Side-chain changes in a minibinder against a PIN domain nuclease

The target is a PIN domain nuclease from Leptospira stimsonii, or possibly one domain of it.

Target sequence: MSRIILDSSVWIEYLGNSNSSIAAKVDELIDAENVYTNDLILSELVPFLKIRKQSKIISSLEAIERFSLKIDWNQIIEYQVSNLKNGINKVGIPDLIIAQNVVQNKAILFTLDKHFKLMSKNIKLKIY

Starting binder: MTLLEQMRNLSATVRSDDAGGVPPDSELGKRVQRIERLIVNRLRKEAKEEGMTEEFKRLFPNN

A model of the two together, with the target as the first chain:
């Protein structure tokens, strides 16, 4: 059973759009108990939820099982060198850390962000 | 956070009548409940592994 990490773009769409075209797929992944997160993704989501006082949503997201961030900075550098050599510019360090976390855990990333999809061609990052 | 603390925190969240601006019959409410079921199922398995089945049953009596 493949483990899936939903990035903040997917969470924002799922939680913010009742008519989202991805909702059935996210429902399916949650029901299959395939969904994981990490502290970087939560750090992107929780501040906006706190401003909106969405405490129940925050508590639920923070309780999802997390893959620990174990940052290999040399690999982060090599990821960015590979991106630049392939004409992929402006990928931020947070996205590289997320990509590394997904790869380290042999997981699959579900994302709406084109930068991850572009990187998947030169980094061993699996996209859902 | 210990397993017992995790179970107590989720139990309080699930039992909350205050939806926090999230109507339980709305699409968002249903999605939040789906996430809660994912977490409850993990906690049930962990409680069984740690010998805490009675504590789990007390905190989640309908599960």
């Amino acid at each position: 059973m493949s483990r899936i990490i939903l990035d903040s773009s997917v969470w924002i769409e799922y939680l913010g759009n009742s008519n989202s075209s991805i909702a059935a797929k996210v429902d399916e992944l949650i029901d299959a108990e395939n969904v994981y997160t990490n502290d970087l993704i939560l750090s992107e989501l929780v501040p906006f939820l706190k401003i909106r006082k969405q405490s129940k949503i925050i508590s639920s997201l923070e309780a999802i099982e997390r893959f620990s961030l174990k940052i290999d900075w040399n690999q982060i550098i090599e990821y960015q060198v590979s991106n630049l050599k392939n004409g992929i510019n402006k990928v931020g360090i947070p996205d590289l850390i997320i990509a590394q976390n997904v790869v380290q855990n042999k997981a699959i990333l579900f994302t709406l962000d084109k930068h991850f999809k572009l990187m998947s061609k030169n980094i061993k990052l699996k996209i859902y | 956070m210990t397993l017992l603390e995790q179970m107590r925190n989720l139990s309080a969240t699930v039992r909350s009548d205050d939806a926090g601006g999230v109507p339980p019959d709305s699409e968002l409410g249903k999605r939040v409940q789906r996430i809660e079921r994912l977490i409850v199922n993990r906690l049930r398995k962990e409680a069984k592994e740690e010998g805490m089945t009675e504590e789990f049953k007390r905190l989640f009596p309908n599960n």

All structures and binding outcomes here are computed predictions, with no measured affinity behind them.

The first design alters the starting binder, the initial reference, with p.Val14Ala, p.Val22Leu and p.Ile35Val. Predicted affinity falls sharply. Binder residue 22 shifts from target Ile57 to Lys56, while Ala14 still only grazes Lys56. Val35 retains target Trp11, Ser60 and Ile64 with a smaller side chain. Poorer hydrophobic packing may be responsible, but no single change is isolated.

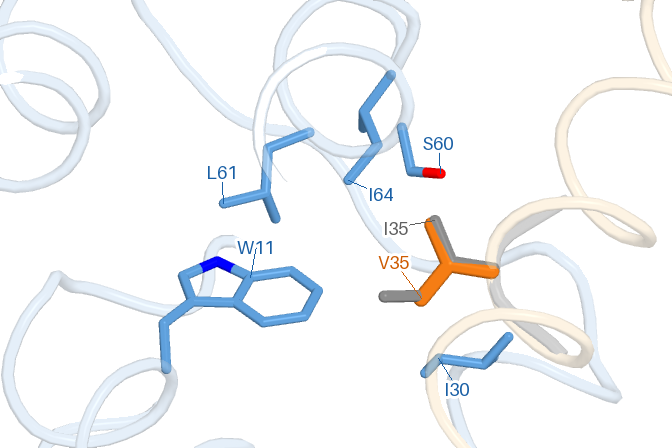
Close-up of p.Ile35Val beside target Trp11, Ser60 and Ile64, with the old side chain gray, the new one orange and target residues blue. These views use one predicted model apiece and draw its polar contacts as dashes; some don't hold up in repeat predictions, and the text doesn't count them.

With p.Asp18Glu, p.Arg34Leu and p.Glu36Trp, the predicted effect is strongly negative. No reliable pose emerges. In the reference, binder Arg34 forms salt bridges with target Asp27 and Asp31, and binder Glu36 with target Lys56. Uncharged replacements cannot supply these pairings, which plausibly explains the loss.

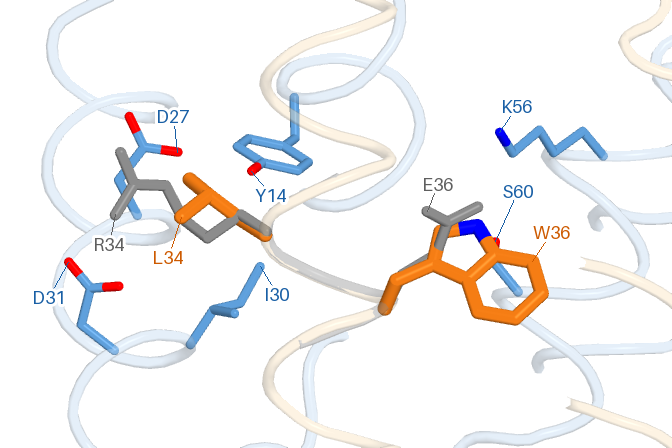
Close-up of p.Arg34Leu and p.Glu36Trp with target Asp27, Asp31 and Lys56.

The design carrying p.Leu10His, p.Ser16Ala and p.Val22Ile comes out ahead in the prediction and becomes the reference. Binder Ile22 stays against target Ile57, offering it more hydrophobic surface, and the backbones of binder Val14 and Ala16 now hydrogen-bond to target Lys56. His10, like the leucine before it, has no lasting contact. Either the packing or the new bonds could underlie the gain.

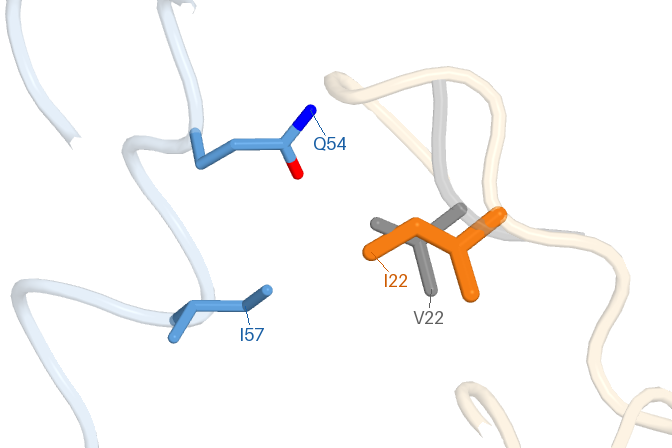
Close-up of p.Val22Ile with target Gln54 and Ile57.

Combining p.Glu27Asp, p.Leu28Tyr and p.Glu36Leu is predicted to impair binding severely. The binder can no longer be placed with confidence. Its Glu27 had rested on target Ser18, and its Leu28 on target Leu15 and Ile57. Tyrosine may be too bulky for that hydrophobic patch, and leucine at 36 cannot pair with target Lys56.

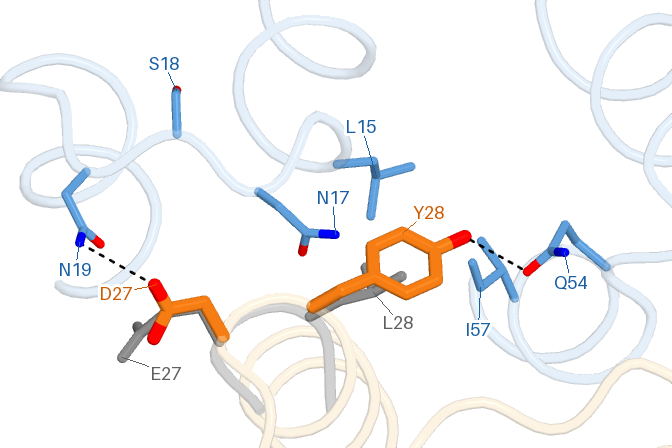
Close-up of p.Leu28Tyr and p.Glu27Asp with target Leu15, Ser18 and Ile57.

After p.Ala19Ser, p.Arg31Asn and p.Glu36Tyr, predicted affinity drops steeply. The pose is uncertain. Binder Arg31 had hydrogen-bonded to the backbone of target Tyr14, Asn17 and Ser18, a span probably beyond the shorter asparagine. The acid facing target Lys56 is also removed, whereas binder Ala19 had no stable contact to lose.

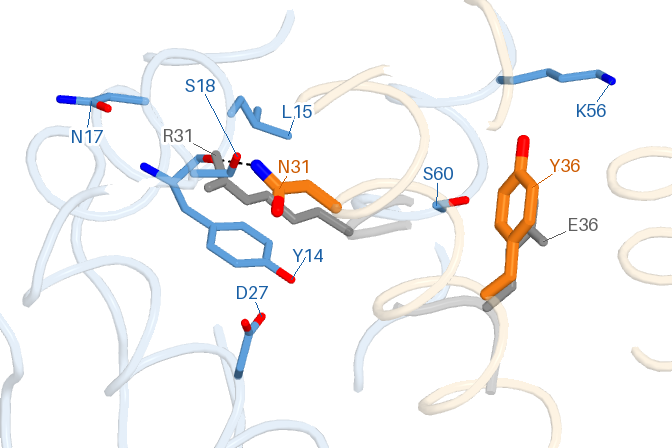
Close-up of p.Arg31Asn and p.Glu36Tyr with target Tyr14, Asn17, Ser18 and Lys56.

The pair p.Arg31Glu and p.Arg42Met finishes far behind in the prediction. No dependable complex is obtained. Both binder arginines had bonded to the target backbone, Arg42 at Ala63, and neither replacement can donate such side-chain hydrogen bonds. Glu31 may also be repelled by nearby target Asp27.

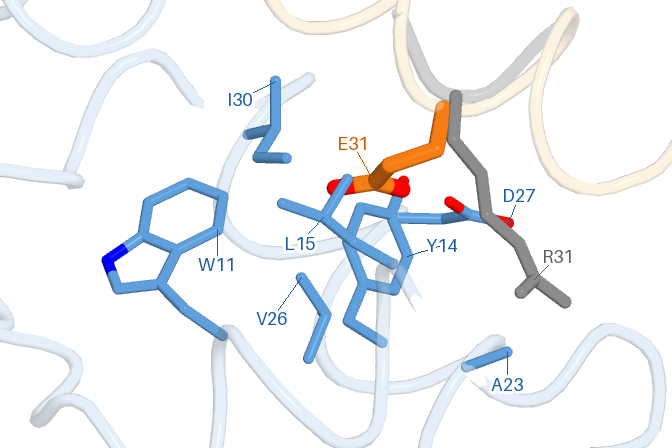
Close-up of p.Arg31Glu, laid onto the reference pose, with target Tyr14, Leu15 and Asp27.

Introducing p.Asp17Leu and p.Glu36Asp leaves predicted affinity about level, and the reference stands. Binder Leu17 packs against target Lys56, where aspartate had no regular contact. The shorter Asp36 preserves the salt bridge to that lysine and adds a hydrogen bond to target Ser60. The backbone bonds from binder Val14 and Ala16 disappear, perhaps cancelling these gains.

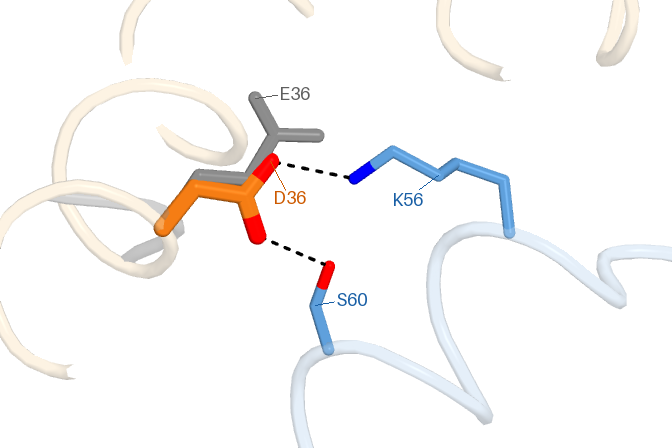
Close-up of p.Glu36Asp with target Lys56 and Ser60.

When p.Thr13Asn accompanies p.Asp17Leu and p.Glu36Asp, the predicted effect is positive, and all three enter the reference. Binder Thr13 had merely rested on target Ser59. Asn13 keeps that contact, hydrogen-bonds to target Lys56 through both backbone and side chain, and bonds to Ser60. As the other two changes were neutral together, the asparagine earns the credit in this setting, probably because its amide can both donate and accept hydrogen bonds.

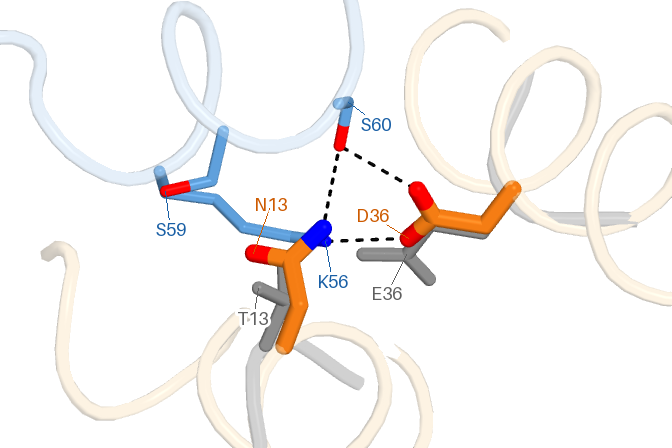
Close-up of p.Thr13Asn and p.Glu36Asp with target Lys56, Ser59 and Ser60.

Predicted affinity falls with p.Leu17Val and p.Arg42Gly. Binder Val17 still meets target Lys56, but binder Ile22 loses that contact and Asn13 loses its side-chain bond there. Gly42 gives up the arginine's hold on target Ala63 and Glu65, and glycine may also loosen the second helix.

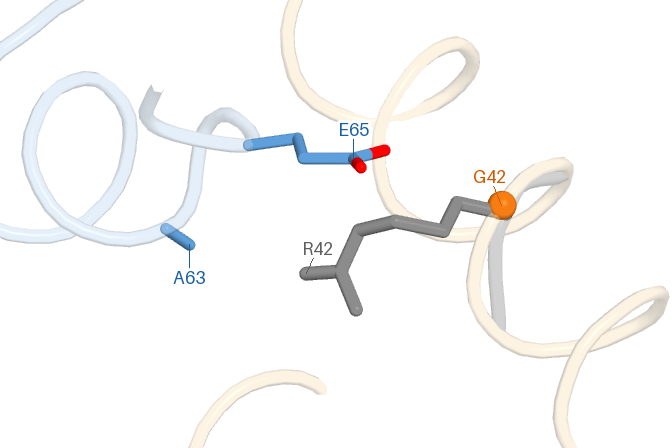
Close-up of p.Arg42Gly with target Ala63 and Glu65.

The changes p.Arg15Ala and p.Asn63Ala have essentially no predicted effect and are not retained. Neither binder position engages the target consistently, before or after, so these side chains appear dispensable for the interface.

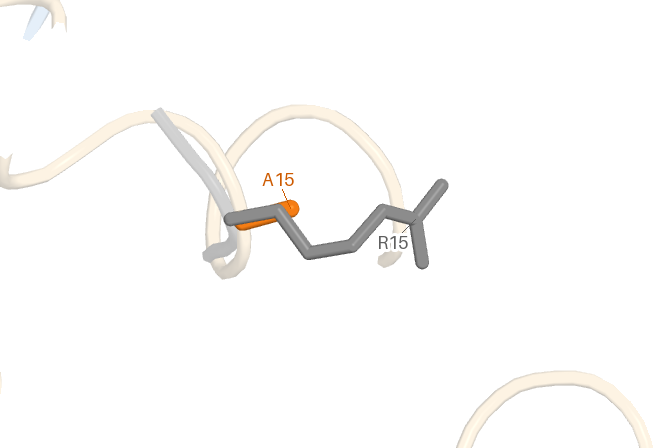
Close-up of p.Arg15Ala, with no target residue near enough to be drawn.

A design with p.Ala16Arg, p.Leu28Ile and p.Ile35Val draws roughly even in the prediction, leaving the reference in place. Binder Arg16 reaches target Ser55 and Lys56, while binder Leu17 and Ile22 let go of that lysine. Ile28 keeps target Leu15 but loses Ile57. Val35 retains the isoleucine's partners, suggesting that it does not by itself account for the first design's large predicted loss.

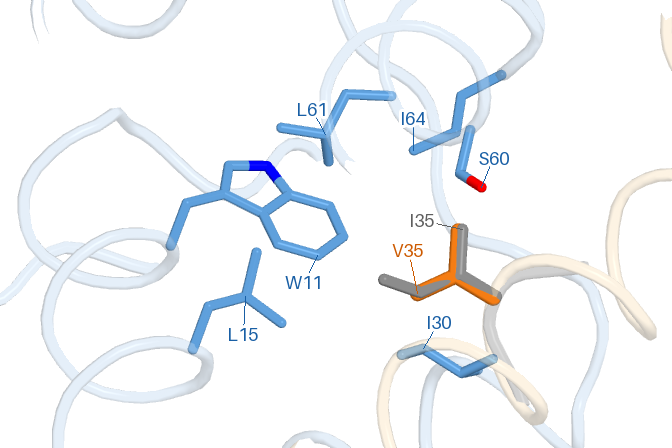
Close-up of p.Ile35Val with target Trp11, Ser60 and Ile64.

Together, p.Asn13Tyr and p.Leu17Trp are predicted to impair binding greatly. Both rings lie against target Lys56, but binder residue 13 no longer bonds to target Ser60, and binder Asp36 loses its salt bridge. Binder Leu38 and Ile39 also part from target Ile64, so the added bulk may be displacing the second helix.

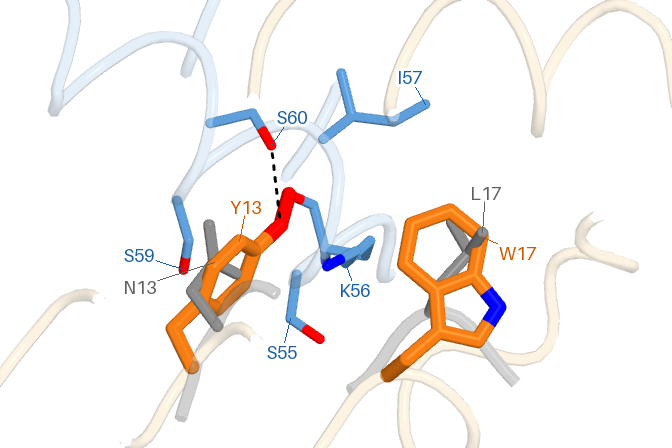
Close-up of p.Asn13Tyr and p.Leu17Trp with target Lys56, Ser59 and Ser60.

For p.Ala16Val, p.Leu17Met and p.Ile35Gln, the predicted effect is heavily negative. The pose cannot be trusted. Binder Ile35 had packed against target Trp11, Ser60 and Ile64, a largely nonpolar site where a glutamine amide is probably costly to bury. The two changes near target Lys56 may contribute as well.

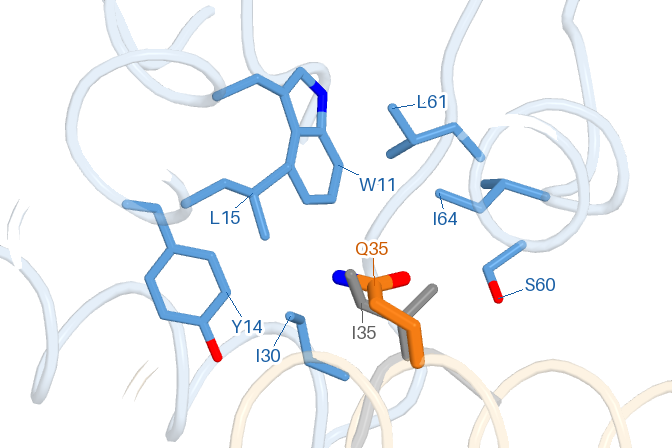
Close-up of p.Ile35Gln, laid onto the reference pose, with target Trp11, Ser60 and Ile64.

Exchanging isomers through p.Leu38Ile and p.Ile39Leu puts the design behind in the prediction. Binder residue 38 keeps target Ile30 but loses Glu33 and Ile64. Residue 39 withdraws from target Ser60 and Ile64 and only brushes Ala63, to which binder Arg42 no longer bonds. With size unchanged, side-chain branching appears to matter.

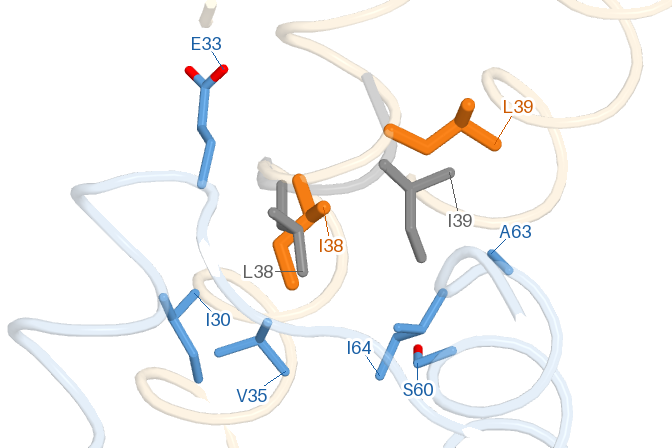
Close-up of p.Leu38Ile and p.Ile39Leu with target Ile30, Glu33, Ala63 and Ile64.

The changes p.His10Tyr and p.Val32Tyr bring a large fall in predicted affinity. Binder Tyr10 gains a hydrogen bond to target Ser60, and binder residue 32 moves from target Lys56 to Gln54 and Ile57. Binder Asn13, however, loses its bonds and packing with Lys56, which the new contacts apparently cannot replace.

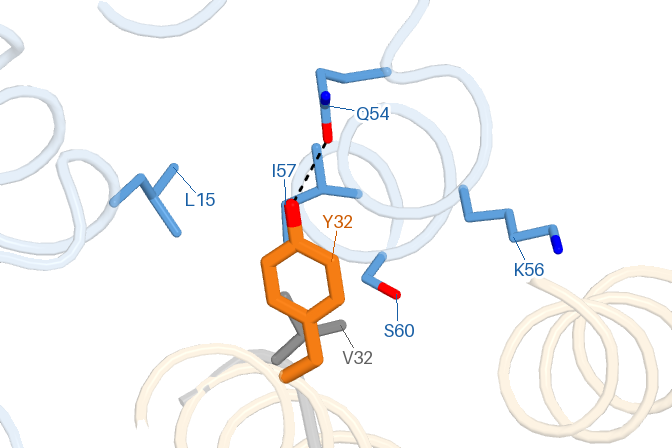
Close-up of p.Val32Tyr with target Gln54, Lys56 and Ile57.

With p.Ala16Glu, p.Ile22Glu and p.Arg31Thr, the design comes out far behind in the prediction. Binder Thr31 still touches target Tyr14 but makes none of the arginine's backbone bonds, and Glu22 abandons the hydrophobic target Ile57. The backbone of Glu16 bonds to target Lys56 while binder Asn13 detaches from it. Extra acids near this lysine seem insufficient to offset such losses.

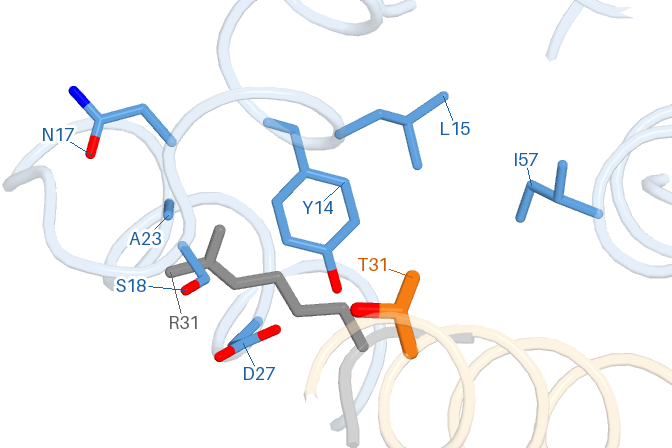
Close-up of p.Arg31Thr with target Tyr14, Asn17 and Ser18.

Predicted affinity rises with p.Gly20Ser and p.Ile39Val, and this design becomes the reference. Binder Ser20 packs against target Lys56, where glycine had no settled contact. The smaller Val39 keeps target Ala63 and Ile64 but releases Ser60, as does binder Asn13. The serine contact may help, and valine shares isoleucine's branching, but the contacts do not fully explain the gain.

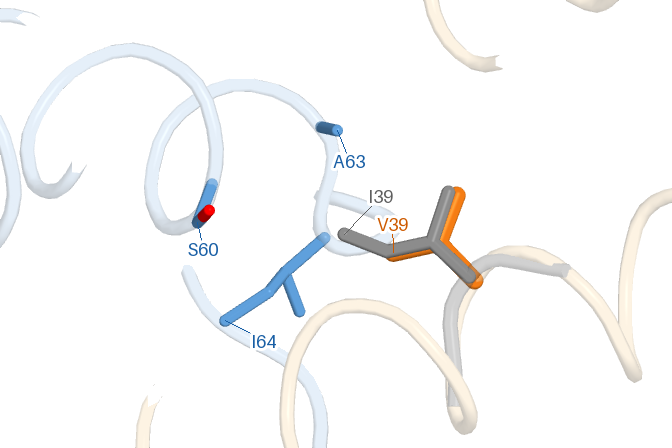
Close-up of p.Ile39Val with target Ser60, Ala63 and Ile64.

The combination of p.Asn13His, p.Leu28Met and p.Leu38Phe has a strongly negative predicted effect. Binder Met28 and Phe38 keep their predecessors' partners, and His13 trades a side-chain bond to target Lys56 for one to Ser60. Binder Arg31 loses its bond to target Asn17. These modest shifts leave the size of the loss unexplained.

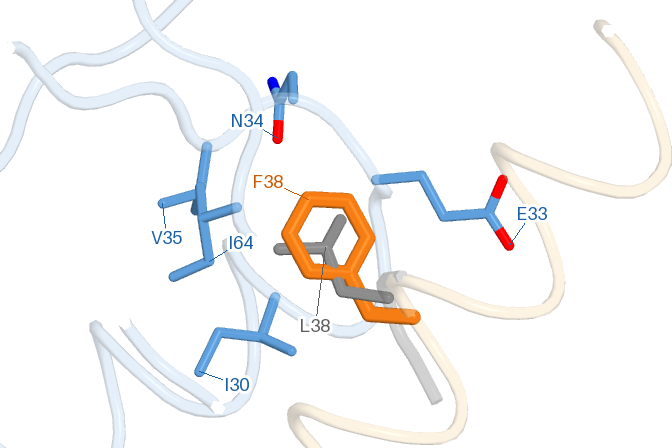
Close-up of p.Leu38Phe with target Ile30, Glu33, Val35 and Ile64.

Making p.Asn13Thr and p.Asp36Gln is predicted to impair binding. Binder Thr13 touches only target Ser59, and the neutral Gln36 keeps the bond to target Ser60 without the salt bridge to Lys56. Backbone bonds from binder Val14 and Ala16 return, but binder Leu17, Ile22 and Val32 leave the lysine. This fits a preference for an amide at 13 alongside an acid at 36.

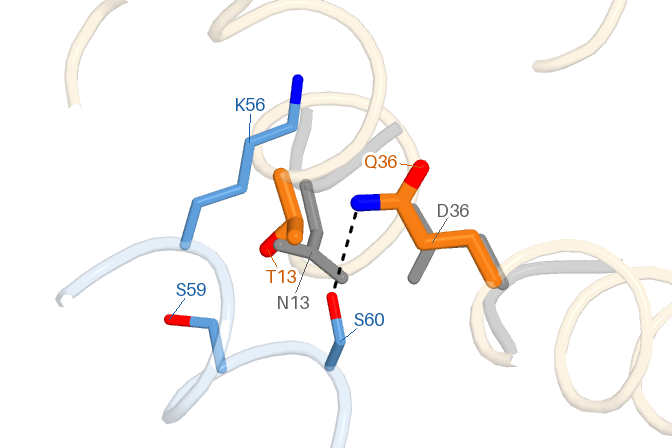
Close-up of p.Asn13Thr and p.Asp36Gln with target Lys56, Ser59 and Ser60.

The best design overall carries p.Leu10His, p.Thr13Asn, p.Ser16Ala, p.Asp17Leu, p.Gly20Ser, p.Val22Ile, p.Glu36Asp and p.Ile39Val. It comes out far ahead of the starting binder in the prediction, with a confidently modelled interface.

Best binder: MTLLEQMRNHSANVRALDASGIPPDSELGKRVQRIDRLVVNRLRKEAKEEGMTEEFKRLFPNN

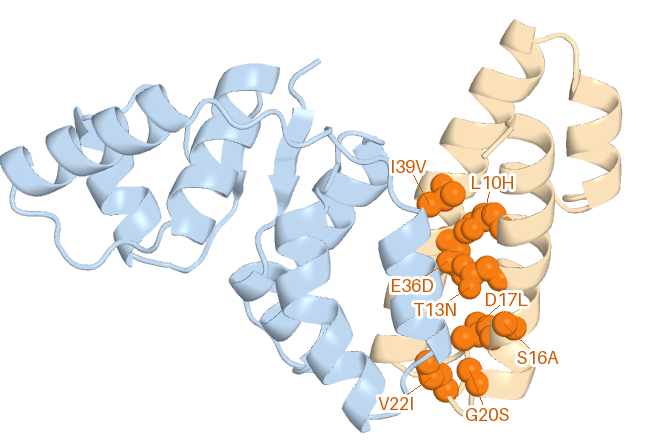
The whole final complex, with the target pale blue, the binder pale orange and side chains differing from the start as orange spheres.

The predictions favor a binder that surrounds target Lys56 with asparagine at 13, an acid at 36 and modestly sized side chains at 17, 20, 22 and 32. They favor aliphatic residues on the hydrophobic surface: Ile22 and Leu28 against target Ile57, Ile35 against Trp11, Leu38 against Ile30, and Val39 against Ala63 and Ile64. Binder Arg31 and Arg42 supply hydrogen bonds to the target backbone, while Arg34 pairs with target Asp27 and Asp31, and the untested Lys45 with target Glu33.

The predictions disfavor removing those arginines, neutralizing position 36, placing polar residues at 22 or 35, and putting aromatic rings at 13, 17, 28, 32 or 38. Because the changes were made in groups, these preferences are inferred from combinations, with the most direct support going to binder Asn13.